Side-chain changes in a nanobody directed at ribonuclease P protein component 4

A tyrosine on a loop near the C-terminus marks this site on ribonuclease P protein component 4, a tRNA-processing subunit from an unclassified member of the Micrarchaeota. Beside it lie hydrophobic strand residues, and farther along a helical patch bordered by charges. All structures and outcomes described here are computed, and none has been measured.

Target sequence: MKRGNQPGSDEIARGRVERLLELAVETYGRDPELAGKYVARARKIAQKHRFSISSKLYCKKCGVPRIPGRTVRVRIKSQTLLYTCLSCNNVKKYSYSSKKTKG

Starting nanobody sequence: EVQLVESGGGLVQPGGSLRLSCTTSTSILNIGPVGWYRQAPGKQRELVASIVYDGDTDYADSMKGRFTISRDNARNTVFLEMNNLTTEDTAVYYCNAPRPGVFEDDEDYWGQGTQVTVSS

The predicted pose of the binder on its target:
């Protein structure tokens, strides 16, 4: 049985996604529309390669990158994190707990 | 690379105070909460307090009024001010940023820990 190569297409794709999300944050102030396109591109790459970007990093409704104090407000309420998009007012709730390692 | 670096631990007498610091190398951790946990010898790790970028806090009930979590967003630093310490507060204190990574399957970041010892 053959053994696979350590650097796979998924690892390369993850690197591309990370860079696009960095660019989205860096670009938002001068070009919010382009920042949204970087987020959309990152999501398409993740979808193609079947891995998930943390939903805390962008607004699923309007596509802006989440930047604390600029595009998102975060509150803790009843052990739930509440993220409010300051661009479109969409609210997302997340469990307040550590993520366990998955097999 | 994301790093969480704790400092401020040490030896203190009962009734004393310490201020712990947790500094991150990147602002990406600002999207989620940063929390302090502790683990005493022979016990399970327990939450002490958590704080979000906007300043909202969540404290464990057992820490009422003695501990204060705060943050300096300009320095990417979260603090835990511990007052009126007792020997029961002796533990390793850890800073944690749950799911600070880009991907849903990324694990939480933990610091290496800082020892707090309260003894006569």
């Amino acid at each position: 049985m053959k053994r696979g190569n350590q650097p796979g297409s998924d690892e390369i794709a993850r690197g591309r996604v990370e860079r696009l999300l960095e660019l989205a944050v860096e670009t938002y102030g001068r070009d919010p529309e382009l920042a949204g396109k970087y987020v959309a591109r990152a999501r398409k790459i993740a979808q193609k390669h079947r891995f998930s970007i943390s939903s805390k990093l962008y607004c699923k409704k309007c596509g802006v990158p989440r930047i604390p104090g600029r595009t998102v407000r975060v509150r803790i309420k009843s052990q739930t994190l509440l993220y409010t998009c300051l661009s479109c007012n969409n609210v997302k709730k997340y469990s307040y707990s550590s993520k366990k390692t998955k097999g | 690379e994301v790093q969480l670096v704790e400092s401020g631990g040490g030896l203190v007498q009962p009734g004393g105070s310490l201020r712990l610091s947790c500094t991150t190398s990147t602002s990406i951790l600002n999207i989620g909460p940063v929390g302090w946990y502790r683990q005493a010898p022979g016990k399970q790790r327990e939450l002490v307090a958590s704080i979000v970028y906007d300043g909202d806090t969540d404290y464990a009930d057992s820490m009422k009024g003695r501990f204060t979590i705060s943050r300096d967003n300009a320095r990417n630093t979260v603090f835990l001010e511990m007052n009126n310490l007792t020997t029961e507060d002796t533990a390793v204190y850890y800073c944690n940023a749950p799911r600070p990574g880009v991907f849903e399957d990324d694990e939480d970041y933990w610091g290496q820990g800082t020892q707090v010892t309260v003894s006569s």

Numbering is sequential along each chain, with no antibody scheme. At the start, the binder's CDR1 meets target P68, Y83 and the loop tyrosine, Y96. CDR2 lies along target V74 to I76, and CDR3 reaches target R14, E18 and F51. Each variant is compared with the baseline, the best design so far. Changed residues always belong to the binder.

The first variant combines V52G, P98I and D105G. V52 rests against target V74 and I76, P98 has no stable partner, and D105 forms a salt bridge with target R14. Predicted affinity is lower. G52 only grazes I76, the bridge disappears, and although I98 reaches target Y96, the binder shifts and its I31 leaves target R66 and Y83. Lost hydrophobic cover and charge pairing could both contribute.

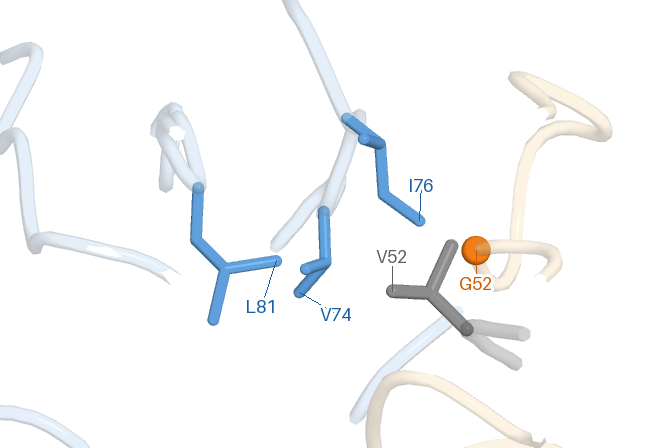
V52G near target V74, I76 and L81, with the old side chain gray, the new one orange and target residues blue. Here and below, any dashes link polar atoms that lie close in one sampled model; a bond that most other predictions lack is treated as absent in the text.

G101H replaces a CDR3 glycine that brushes target S54 and L57. Predicted binding is essentially unchanged, and the baseline stays. The histidine only skims S54, so its ring apparently finds little to engage.

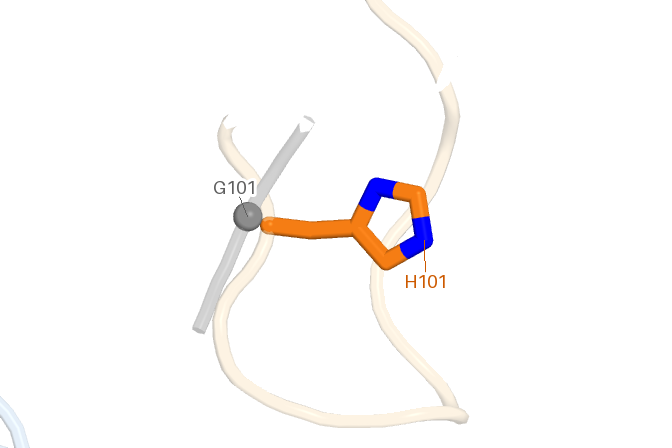
G101H, with no target residue close enough to be drawn.

I31L is paired with D58F. I31 sits among target K56, R66, P68 and Y83, with a backbone hydrogen bond to Y83, while D58 touches target I76. Computed binding goes down sharply. The variant has no reliable placement on the target, so contacts cannot show which change is responsible.

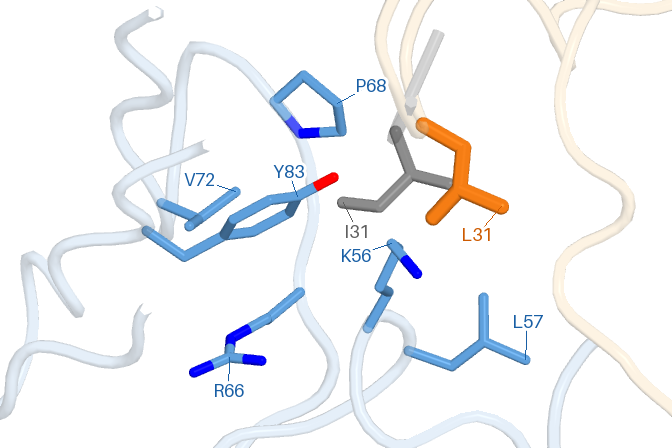
I31L laid onto the earlier design's pose, near target K56, R66, P68 and Y83.

S50Q, Y53R and V102Y come together. S50 hydrogen-bonds to target Y96, and Y53 leans on target P68. V102 contacts target E18 and L57 and pairs its backbone with target S54. The variant is predicted to bind far more weakly. Its position is uncertain; crowding by the larger residues at 50 and 102 is one possible cause.

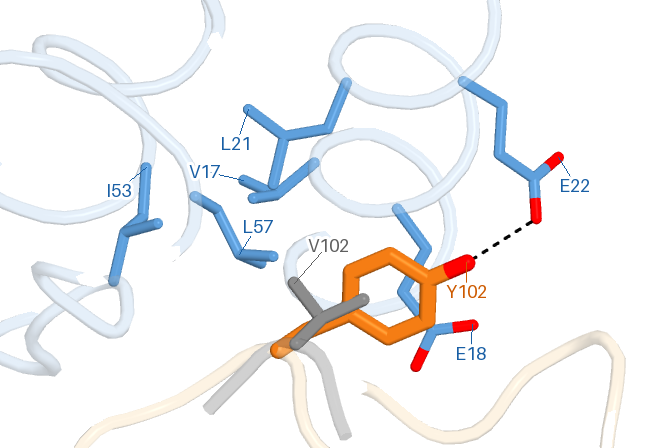
V102Y near target V17, E18, L21 and L57.

D58V and F103I alter the aspartate beside target I76 and the phenylalanine nestled among target R14, V17, E18 and F51. Predicted binding is greatly reduced. The binder adopts a different pose, with V58 still at I76 but I103 keeping only F51. A branched side chain may fill the helical patch less well than a flat ring.

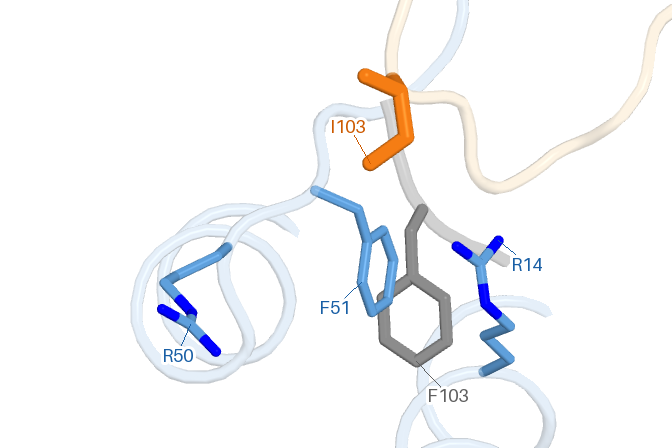
F103I near target R14, R50 and F51, with the old binder laid onto the new pose.

The next variant carries D54E, D58S and E104Q. D54 bonds to the backbone of target V74 and pairs with target R75, D58 touches target I76, and E104 lies along target S52 to S55, making hydrogen bonds. Computed binding goes down. S58 keeps I76, but E54 moves to target R73, Q104 hardly reaches S52, and a shift loosens binder I31. Glutamate keeps the charge but may be too long for the backbone bond.

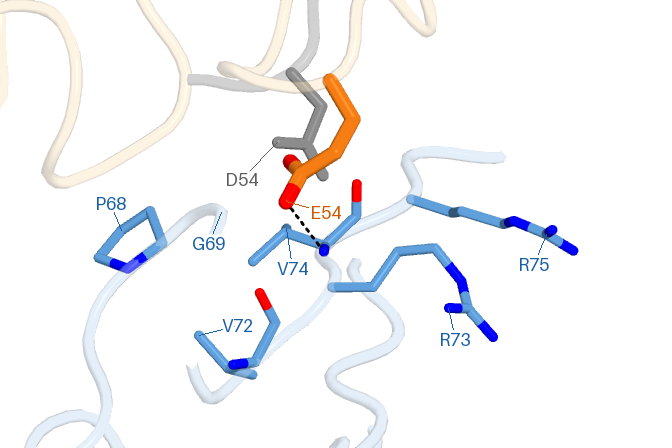
D54E near target R73, V74 and R75.

T57V and E107D change a threonine grazing target I76 and a glutamate with no lasting contact. Predicted affinity is about the same, and neither is kept. V57 still grazes I76 and D107 remains free, as might be expected of peripheral positions.

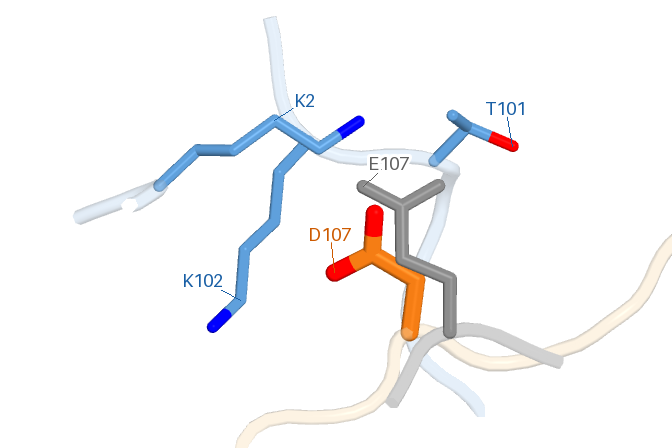
E107D near target K2, T101 and K102.

P33I, S50R and F103Y involve the proline against target L81 and Y96, the serine bonded to Y96, and the ring in the helical patch. The set is predicted to diminish binding severely. I33 trades Y96 for target V74 and I76, R50 touches I76 and Y96 without the hydrogen bond, and Y103 bonds to target R14 and E18. Added bulk may drive the accompanying shift, which pulls binder I31 off target R66 and Y83.

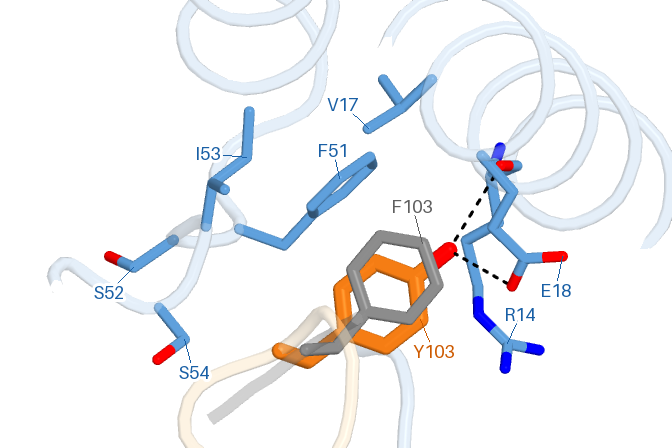
F103Y near target R14, V17, E18 and F51.

D54P, D58L and D106N remove acidic groups: D54 engages target V74 and R75, D58 meets target I76, and D106 has no regular partner. Predicted affinity is much lower. No dependable pose emerges, though proline could distort CDR2, and losing negative charge may be costly against so basic a target.

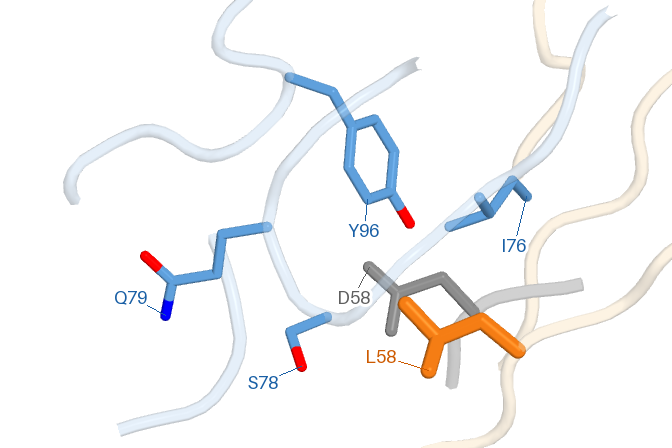
D58L near target I76, S78, Q79 and Y96.

E107S alone shortens the glutamate that lacks a consistent contact. Computed binding holds level, and the change is not retained. Serine also finds no partner, suggesting that this charge contributes little.

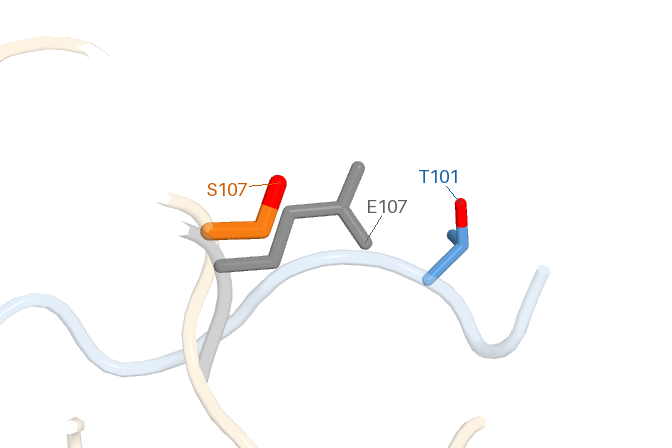
E107S near target T101.

D54V, F103Y and D108Y change the aspartate at target V74 and R75, the phenylalanine at target R14 and F51, and an aspartate just reaching target K99. Predicted binding is strongly reduced. V54 loses its polar bonds, and the binder shifts, breaking its D105 bridge to R14. Y103 bonds to R14 and target E18 but lacks the target V17 contact, while Y108 meets target Y96 and K100. These additions apparently fail to offset the losses.

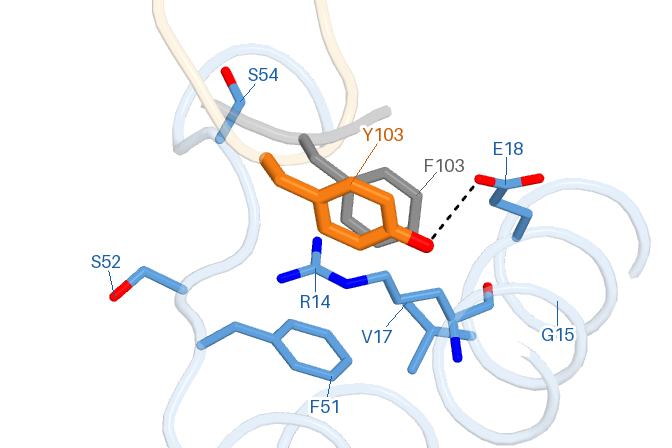
F103Y near target R14, V17, E18 and F51.

R99I replaces a CDR3 arginine in glancing contact with target K56. This change is predicted to boost binding, and it enters the baseline. I99 has no persistent partner, so new contacts there do not explain the gain. Removing a positive charge near K56 may relieve repulsion, or isoleucine may favor a useful loop shape.

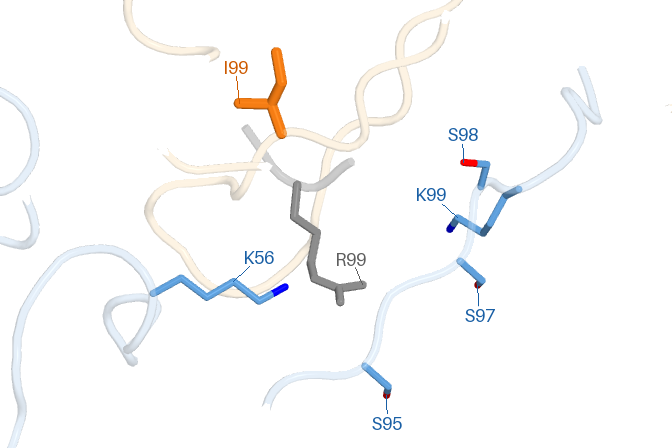
R99I near target K56, S97, S98 and K99.

E104R reverses the charge of a residue that now touches and hydrogen-bonds to target S52. Predicted binding is effectively unchanged, so the baseline stands. R104 merely brushes target S54, while binder E107 gains a salt bridge to target K102. The S52 bond appears dispensable or compensated.

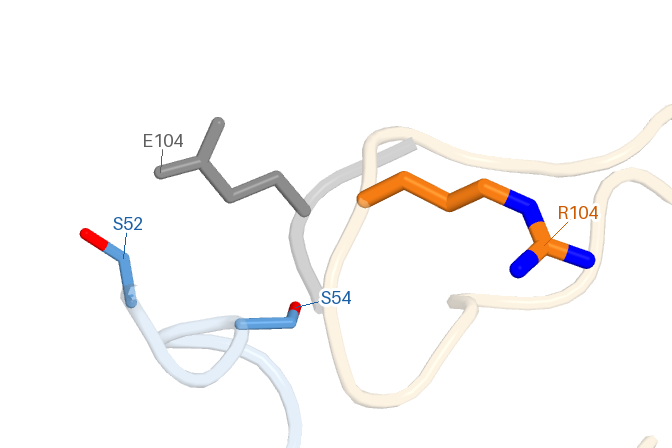
E104R near target S52 and S54.

D56I accompanies G101S. D56 lies against target R75 and I76 and bonds to the I76 backbone, while G101 skims target S54 and L57. Computed binding drops steeply. I56 keeps only R75, and the binder slides, its I31 losing target R66 and Y83. S101 behaves much like the glycine, so the lost backbone bond is the likelier cause.

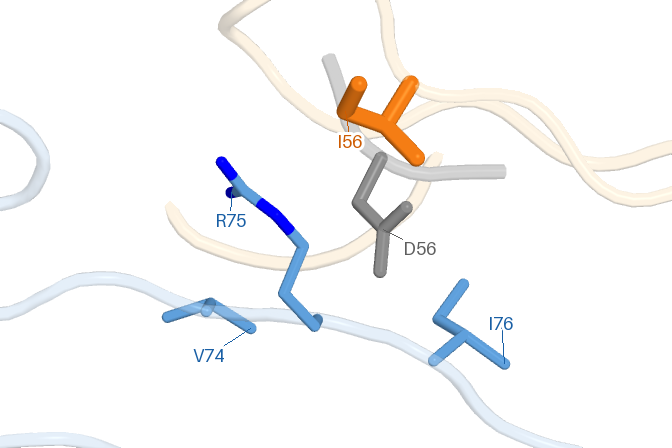
D56I near target V74, R75 and I76.

P98I returns with G101R. P98 now contacts target Y96, and G101 still lies lightly on target S54 and L57. The variant is predicted to bind more tightly and becomes the baseline. I98 spans target Y96 and S98, while R101 stays marginal. Elsewhere, binder D54 bonds to the backbone of target G69, V102 reaches target L21, and D106 meets target K56. Broader cover around Y96 may help, although neither change is isolated and P98I also appeared in an earlier setback.

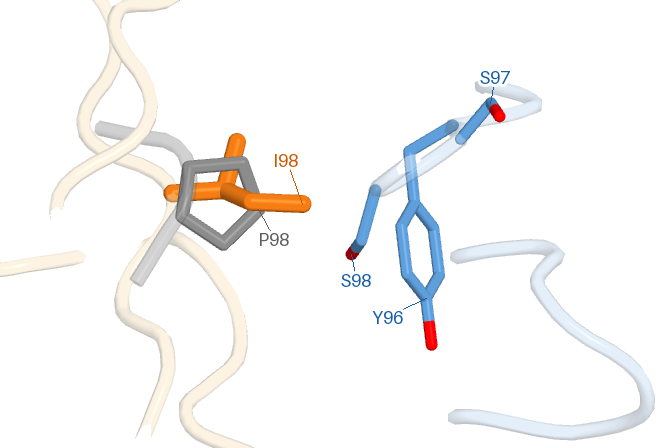
P98I near target Y96, S97 and S98.

I31L is combined with E104G and D108N. I31 contacts target P68 and Y83, E104 now only grazes target R14, and D108 skims target S97 to K99. Predicted affinity is higher, and all three are carried forward. L31 touches target R66 and P68 and keeps the backbone bond to Y83, while G104 has no steady partner. N108 settles against target S98 and K99, with hydrogen bonds involving its neighbor backbone at K99 and T101. This hold on the tail may explain the gain. Leucine at 31 is evidently tolerated here, unlike in its earlier pairing with D58F.

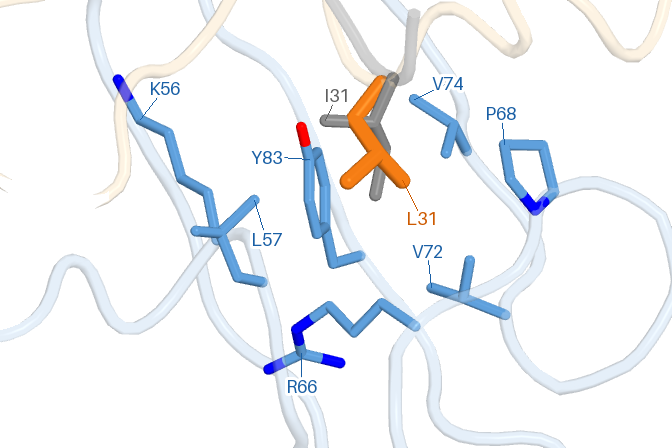
I31L near target K56, R66, P68 and Y83.

Y53F and P100Y change residues resting on target P68 and K56, respectively. Predicted affinity barely moves, and neither is adopted. F53 keeps P68, suggesting that the hydroxyl is unnecessary. Y100 keeps K56 and bonds to target Y83, but binder I98 loses target S98, which may cancel any benefit.

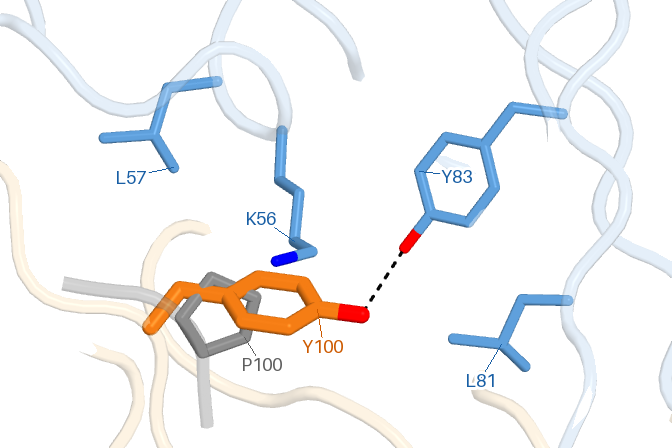
P100Y near target K56, L57, L81 and Y83.

The best design carries I31L, P98I, R99I, G101R, E104G and D108N. Its interface is modelled with confidence, and its predicted affinity is far higher than that of the starting nanobody.

Final sequence: EVQLVESGGGLVQPGGSLRLSCTTSTSILNLGPVGWYRQAPGKQRELVASIVYDGDTDYADSMKGRFTISRDNARNTVFLEMNNLTTEDTAVYYCNAIIPRVFGDDENYWGQGTQVTVSS

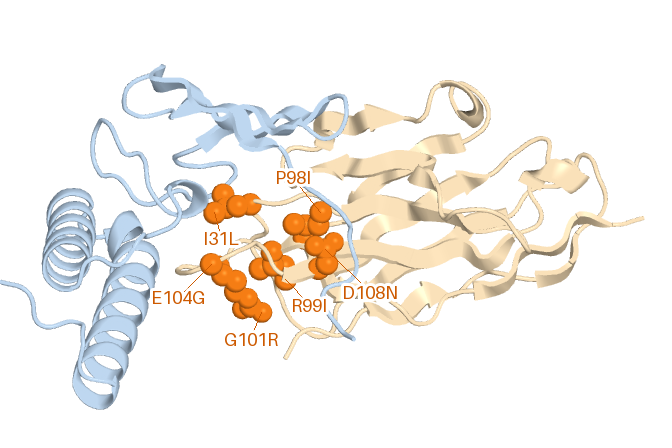
The final complex, with the target pale blue, the binder pale orange and side chains that differ from the start as orange spheres.

The predictions favor a binder that covers the target's hydrophobic patches and hydrogen-bonds to its exposed backbone. In CDR1, isoleucine or leucine at 31 suits target P68 and keeps a backbone bond to Y83, while P33 covers target L81 and Y96. CDR2 is best served by valine at 52 against target V74 and I76, an aromatic ring at 53, and aspartates at 54, 56 and 58 along the target backbone. In CDR3, V102 and F103 fill the patch around target V17, E18, L21 and F51, and D106 pairs with target K56. Isoleucine at 98 and asparagine at 108 fit the tail from target Y96 onward.

The clearest single lesson is the preference for isoleucine over arginine at binder position 99. Positions 57, 101, 104 and 107 appear more permissive. The predictions argue against replacing the CDR2 aspartates or F103, enlarging S50, and shifting CDR1 away from target Y83, though these cautions rest on combined changes. Extra hydrogen bonds bring no predicted net benefit in the variants that also disturb these anchors.